# Designing a minibinder against a bacterial ABM domain-containing protein

Target sequence: MVPFARHRNACNRFAIEPQSPDDKLGLSARSKGDPVHAVLITFQSSVGLDQLDEPFAAYARGLRDVPGLVSKTWIRDQATFGGFHLFVGRAEADSYLSSQMVADLTANRAFSDFEIRHFEVLERQSL

Starting binder sequence: MTPEEVFEFAKERGVIENMPPYQPQSDFIEYIREELGDVDEEVIKEAYNLLMDAYIEYVHANN

Predicted complex (target, then binder):
Amino acid sequence: MVPFARHRNACNRFAIEPQSPDDKLGLSARSKGDPVHAVLITFQSSVGLDQLDEPFAAYARGLRDVPGLVSKTWIRDQATFGGFHLFVGRAEADSYLSSQMVADLTANRAFSDFEIRHFEVLERQSL
Amino acid sequence: MTPEEVFEFAKERGVIENMPPYQPQSDFIEYIREELGDVDEEVIKEAYNLLMDAYIEYVHANN
Repeated sequence: MVPFARHRNACNRFAIEPQSPDDKLGLSARSKGDPVHAVLITFQSSVGLDQLDEPFAAYARGLRDVPGLVSKTWIRDQATFGGFHLFVGRAEADSYLSSQMVADLTANRAFSDFEIRHFEVLERQSL
Repeated sequence: MTPEEVFEFAKERGVIENMPPYQPQSDFIEYIREELGDVDEEVIKEAYNLLMDAYIEYVHANN
């Protein structure tokens, strides 16, 4: 069925299953000591949401195949677009950022002023 | 082939008007290779930039 054990019904916003006591030995997809990692990507667009709706939906469908991507919240403010991404770890985030998907995104001349910022998730404080 | 020749090839086939502006660059490279054969990748990338610039102008003129 789902090969990646992170998918759970009624999960919190990380889509990370509560770790059972029996999983303390790092049997999850996330190794012990690898914090959940966040990436904020923003950019400016010279075209509007009417032109971006379907391309972004297609991009979102491709994200389903990105290993270790927990979630992406797509965001916009006027001509600024982007997403807040959660990954199971930094390595998975780096792999995505080096992928053809991101290369194609950054190659699009309708977009400019890309900003990519990395964050560690403060899981205790997060809802 | 020059970037302008690849650009004109794609334009004549309606790429600007009939395709989403975000045909990924890698998809465009594959398309041109299928249609025109072994064209240098940097030539195709420059043609892609010309098409995107033309599309942006088209959208702005019809906005």

Every structure and every effect on binding described here was predicted by computation, not measured.

## The binder loop

The first step, Pro24Trp, gave a large predicted gain. Proline at this loop position had rested against Asp104 of the target. Tryptophan kept that contact, reached the target's Pro55, Phe56, Tyr59, Leu105, Asn108 and Phe111, and formed a hydrogen bond to the Pro55 backbone. The indole probably suited this largely hydrophobic site because it combines a broad nonpolar face with a hydrogen-bond donor.

The binder also shifted: its Pro20, Gln23 and Met52 met the target's Glu54, Pro55 and Arg109, respectively, while its Tyr22 left Pro55 and Asn108. This variant became the parent sequence, the best design so far and the basis for further substitution.

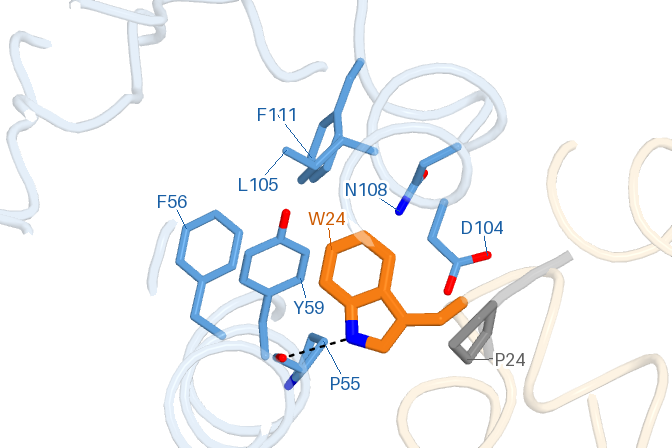
Pro24Trp among target residues including Pro55, Phe56, Tyr59 and Phe111, with the old side chain gray, the new one orange and the target's residues blue. Each close-up shows one of several predicted models, with close polar atoms joined by dashes; only those that persist from model to model count as bonds in the text.

Gln23Leu, in step 2, was predicted to be neutral. Like glutamine, leucine lay against the target's Pro55, and it added a backbone hydrogen bond to Asn108. Elsewhere, the binder's Pro20 moved from target Glu54 to Pro55, its Met52 moved from Arg109 to Asn108, and its Trp24 lost touch with Asn108. These exchanges may have roughly cancelled. The parent sequence kept Gln23.

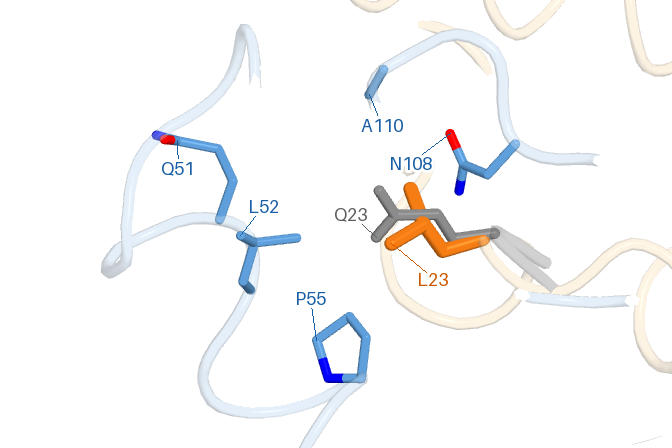
Gln23Leu beside the target's Leu52, Pro55 and Asn108.

## Helix 3 and the target's Arg109

Step 3 introduced Asp53Phe, which ranked far lower than the parent sequence. Aspartate, on the binder's third helix, had formed a salt bridge with Arg109 in a target loop. The variant could not be placed reliably on the target, so its contacts were unknown, but loss of the charge pair was a plausible cause.

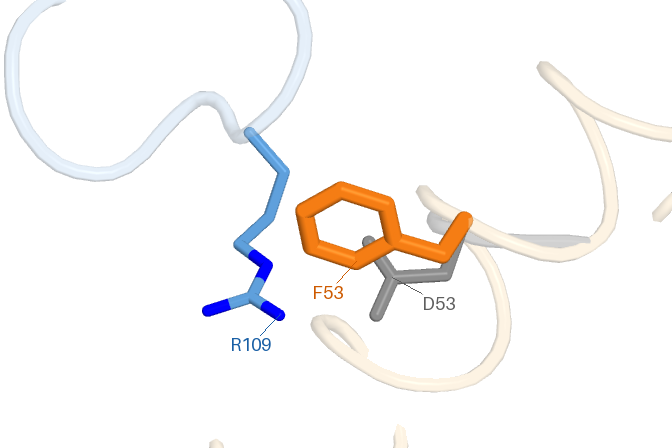
Asp53Phe superimposed on the parent complex, near target Arg109.

With Asp53Thr in step 4, predicted binding was greatly reduced, and no dependable model of the complex emerged. Threonine is small and polar, but it is uncharged and its branched side chain is poorly suited to helices. A hydroxyl apparently could not replace the carboxylate facing the target's Arg109.

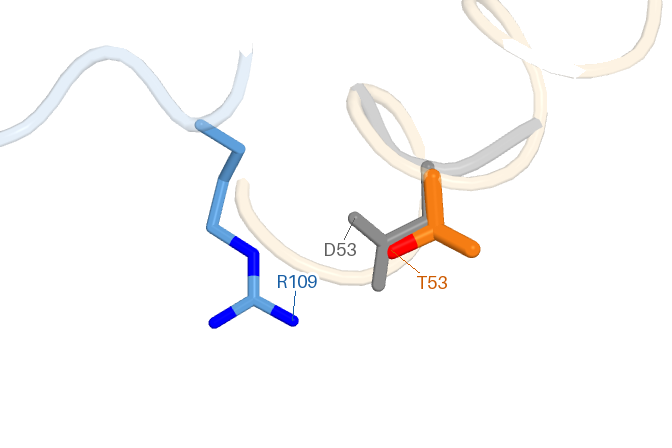
Asp53Thr and target Arg109, shown in the parent's pose.

Asp53Glu, in step 5, produced a large predicted loss and left the binder's position uncertain. Because glutamate retains the negative charge, charge alone could not explain the preference for aspartate. The extra methylene may have put the carboxylate at an unsuitable distance or angle for the target's Arg109.

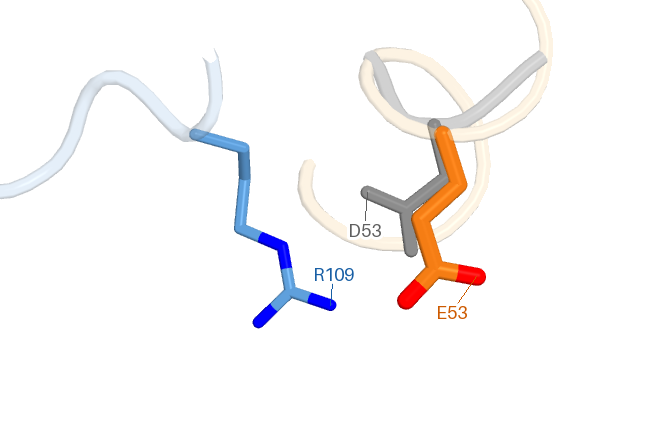
Asp53Glu overlaid on the parent complex beside target Arg109.

Step 6, Asn49Trp, was predicted to be strongly deleterious. The binder's Asn49, a helical turn from Asp53, had also touched the target's Arg109. No trustworthy arrangement was found for the variant, though an indole here could have crowded the arginine and its salt bridge.

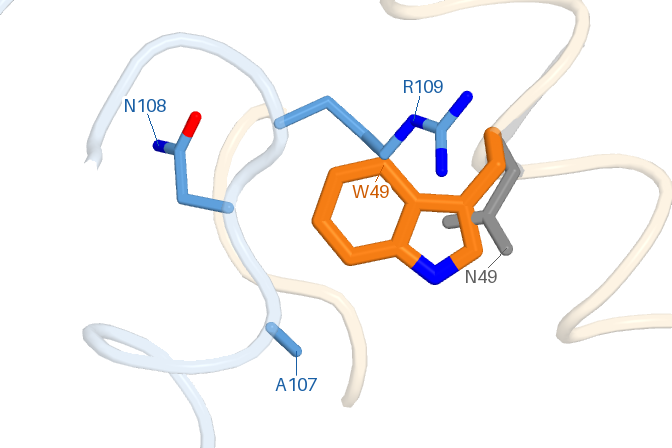
Asn49Trp in the parent's pose, with the target's Ala107, Asn108 and Arg109.

Asn49Leu followed in step 7 and ranked far lower, again without a well-defined complex. Leucine is much closer to asparagine in size, so bulk was unlikely to explain both results. Both substitutions removed a polar amide, which may be a better neighbor for the target's charged Arg109. The parent sequence retained Asn49 and Asp53.

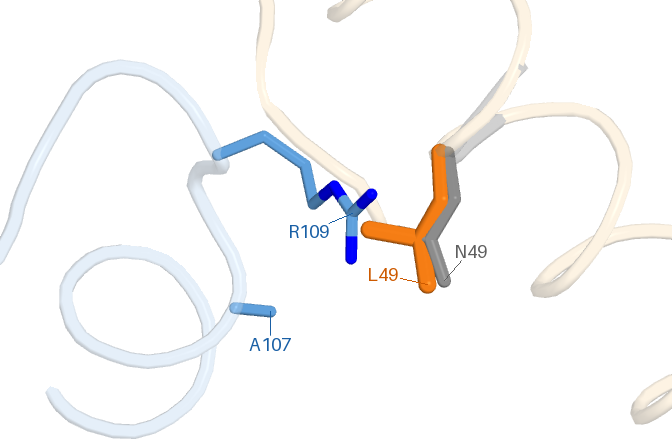
Asn49Leu superimposed on the parent complex, near target Ala107 and Arg109.

## Helix 2 and the target's Asp104

In step 8, Ser26Arg sharply reduced predicted binding. Serine, on the binder's second helix, had contacted the target's Gln100 and hydrogen-bonded to Asp104 through both backbone and side chain. Arginine preserved only the backbone bond and formed no salt bridge, despite the nearby acid. Its long side chain probably could not reproduce the close approach of the serine hydroxyl, and it was not carried forward.

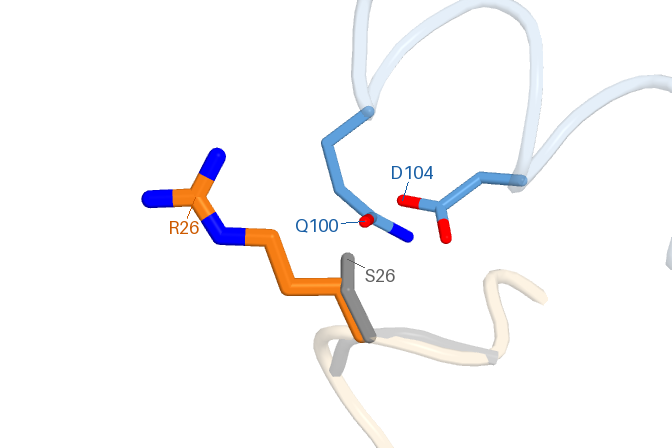
Ser26Arg with the target's Gln100 and Asp104.

## Along the face of helix 3

A large predicted loss followed Tyr48Val in step 9. The binder's tyrosine had only grazed the target's Ala107 and Asn108, yet the valine variant had no reliable placement. Such light contacts did not explain the result. The ring may have supported the binder's own fold, and it stayed in the parent sequence.

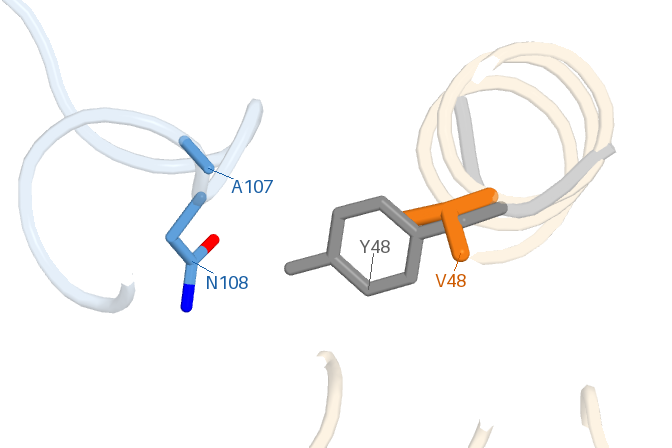
Tyr48Val overlaid on the parent complex beside target Ala107 and Asn108.

Tyr55Phe, in step 10, left predicted binding essentially unchanged. Tyrosine had made marginal contact with the target's Gln51, and phenylalanine settled against the same residue. The hydroxyl therefore seemed to matter little, and the substitution was not adopted.

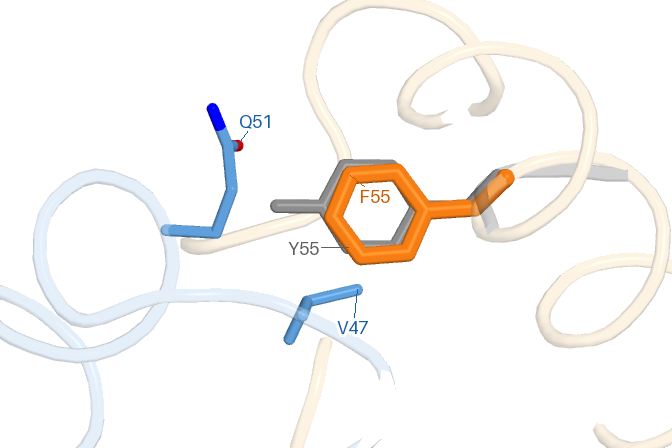
Tyr55Phe near the target's Val47 and Gln51.

Step 11, Asp53Arg, was predicted to be highly deleterious, and the complex was poorly defined. The substitution replaced the partner of the target's Arg109 with another positive charge. Repulsion may have contributed, although the earlier variants suggested that losing aspartate was damaging enough.

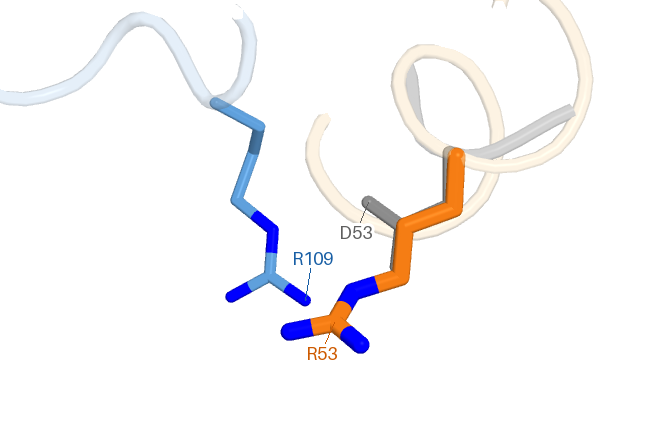
Asp53Arg and target Arg109, shown in the parent's pose.

## Around the target's Asp104 and Arg109

Trp24Ser ranked far lower in step 12. Serine formed a hydrogen bond to the target's Asp104 but gave up the indole's extensive packing and its bond to the Pro55 backbone. The binder's Ser26 also exchanged packing against target Gln100 for a hydrogen bond. The new polar contacts apparently could not compensate for vacating the hydrophobic site.

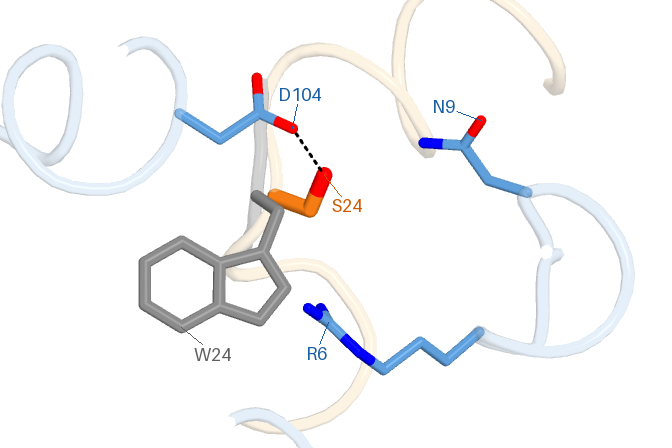
Trp24Ser with target Arg6, Asn9 and Asp104, the parent binder superimposed on the new pose.

Step 13 made the substitution Ser26Tyr, at a large predicted loss. The variant's contacts could not be established. Tyrosine does carry a hydroxyl, but at the far end of a rigid ring, presumably too distant to take over serine's bond to the target's Asp104.

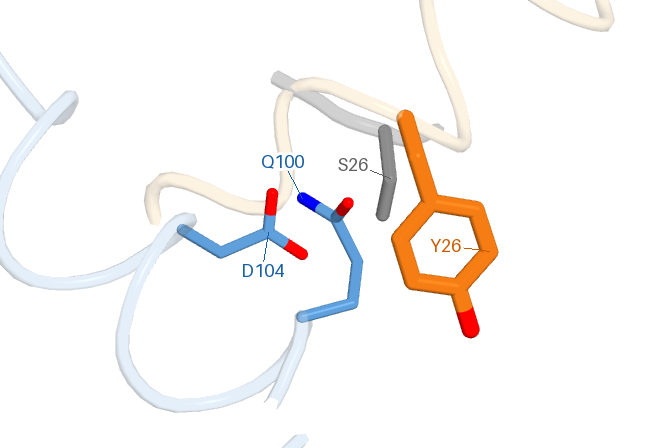
Ser26Tyr overlaid on the parent complex beside target Gln100 and Asp104.

With Asp53Gln in step 14, predicted binding fell steeply and no clear binding mode remained. Glutamine can accept a hydrogen bond from arginine, but it has glutamate's length and no charge. It thus lacked both features that seemed to fit aspartate to the target's Arg109.

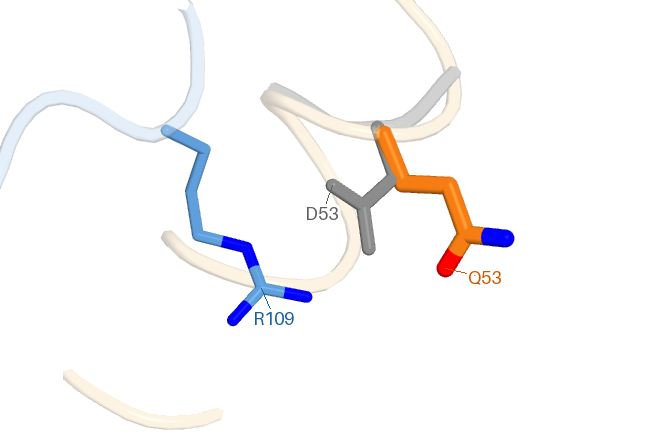
Asp53Gln in the parent's pose, near target Arg109.

Ser26Ala, in step 15, was predicted to be strongly deleterious and gave no dependable complex. Alanine removes the hydroxyl without adding bulk, so crowding could not account for every loss at this position. The likelier common cause was the missing side-chain hydrogen bond to the target's Asp104. The parent sequence still carried only Pro24Trp.

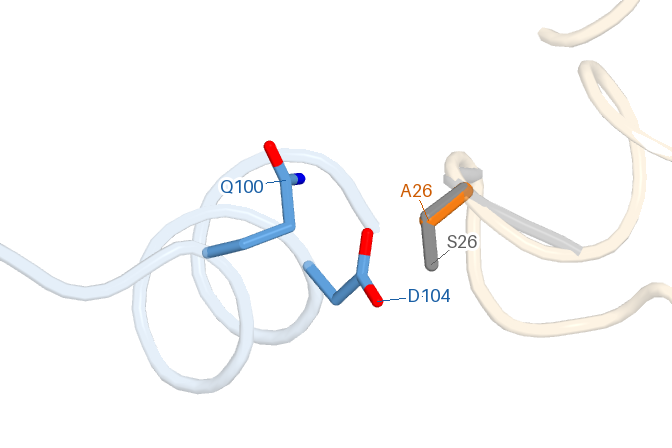
Ser26Ala superimposed on the parent complex, with target Gln100 and Asp104.

## The binder loop and helix 3 around the target's Asn108

Step 16, Gln23Phe, improved predicted binding. Glutamine had contacted only the target's Pro55, whereas phenylalanine lay against Leu52, Pro55, Asn108 and Phe111 and made a backbone hydrogen bond to Asn108. That target residue also gained a hydrogen bond from the binder's Tyr48 and a contact with Met52, while losing its contact with Trp24. The binder's Ile56 parted from target Arg109.

Leucine had made the same backbone bond without benefit, so the gain probably came from the ring's reach to Leu52 and Phe111, perhaps helped by the Tyr48 bond. Gln23Phe/Pro24Trp became the parent sequence.

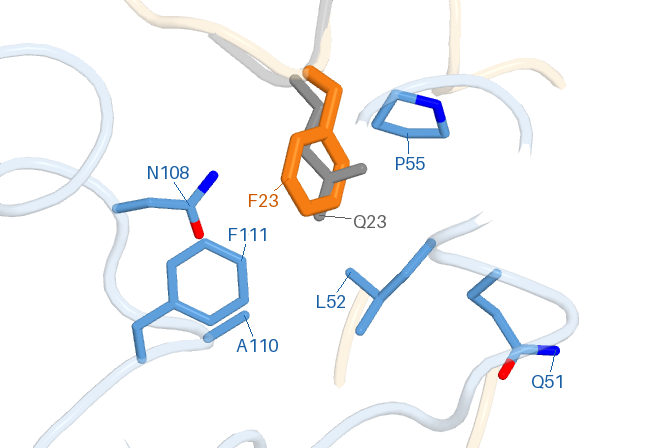
Gln23Phe among the target's Leu52, Pro55, Asn108 and Phe111.

In step 17, Asp53Leu ranked far below this new parent and could not be positioned with any certainty. Leucine resembles aspartate in shape but cannot form a salt bridge with the target's Arg109. The added packing in the binder loop had apparently not made that interaction dispensable.

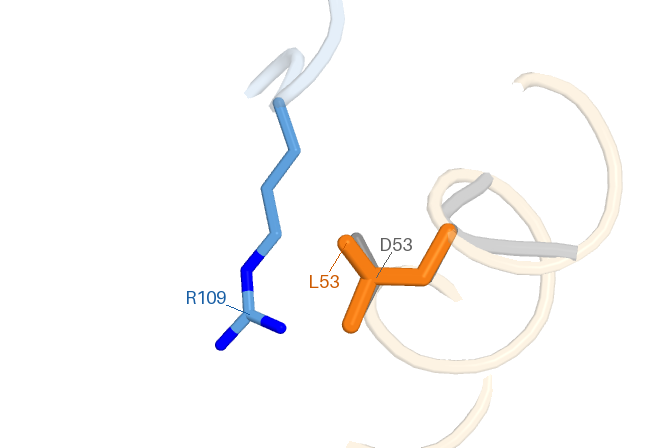
Asp53Leu overlaid on the parent complex beside target Arg109.

Phe23Pro, in step 18, brought a large predicted loss. Proline kept the contact with target Pro55 and the backbone bond to Asn108, but no longer packed against Leu52, Asn108 or Phe111. The binder's Tyr48 and Met52 also lost their interactions with Asn108. Once more the backbone bond seemed insufficient without the aromatic ring, and Phe23 was retained.

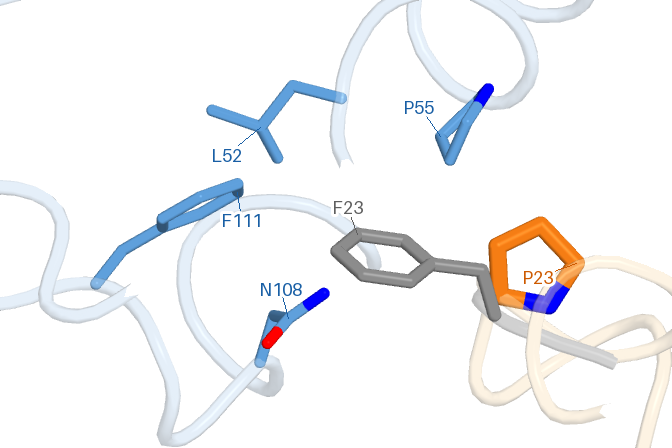
Phe23Pro with the target's Leu52, Pro55, Asn108 and Phe111.

Step 19 repeated Trp24Ser, now alongside Phe23, and predicted binding was reduced. Serine touched only the target's Asp104, losing the contacts with Pro55, Phe56, Tyr59, Leu105 and Phe111. The loss was milder than in step 12, possibly because Phe23 supplied some hydrophobic anchoring of its own. The parent sequence kept Trp24.

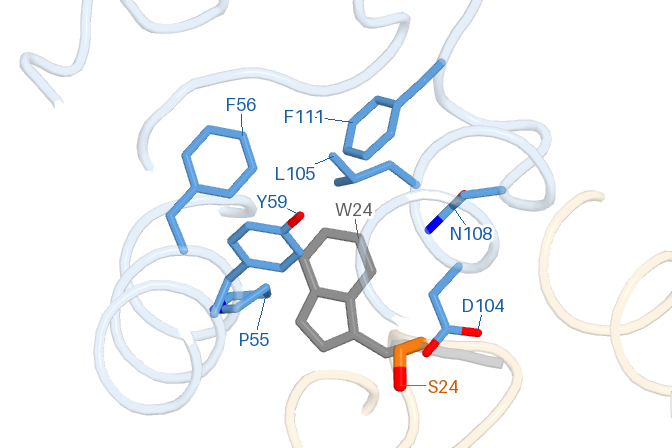
Trp24Ser near target residues including Pro55, Phe56, Tyr59 and Asp104.

## The complete interface

The best design overall was Gln23Phe/Pro24Trp, which ranked far higher than the starting binder and had a confidently modelled interface.

Final binder sequence: MTPEEVFEFAKERGVIENMPPYFWQSDFIEYIREELGDVDEEVIKEAYNLLMDAYIEYVHANN

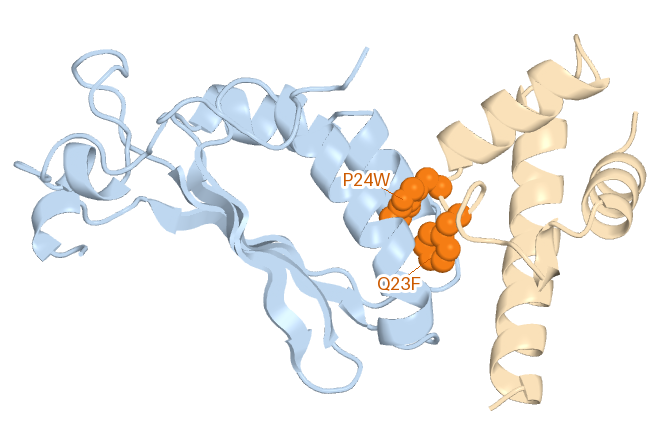
The final complex, with the target pale blue, the binder pale orange and the side chains introduced by Gln23Phe/Pro24Trp as orange spheres.

The predictions favored adjacent aromatic residues in the binder loop. Trp24 covered the target's Phe56, Tyr59, Leu105 and Phe111 and bonded to the Pro55 backbone, while Phe23 extended the packing to Leu52. Serine at 24 and proline at 23 were disfavored, and leucine at 23 offered no advantage over glutamine.

Beside this hydrophobic site, the predictions favored short polar side chains on the binder: Ser26 for the target's Asp104, and Asn49 and Asp53 for its Arg109. Tyr48, which came to bond with target Asn108, was much preferred to valine, whereas position 55 accepted tyrosine or phenylalanine. Other modelled contacts, including those of the binder's Ile56, Val59 and His60, went untested. The changes to avoid were shrinking the loop aromatics or Tyr48 and replacing the short polar residues, where even substitutions as conservative as Asp53Glu and Ser26Ala carried large predicted losses.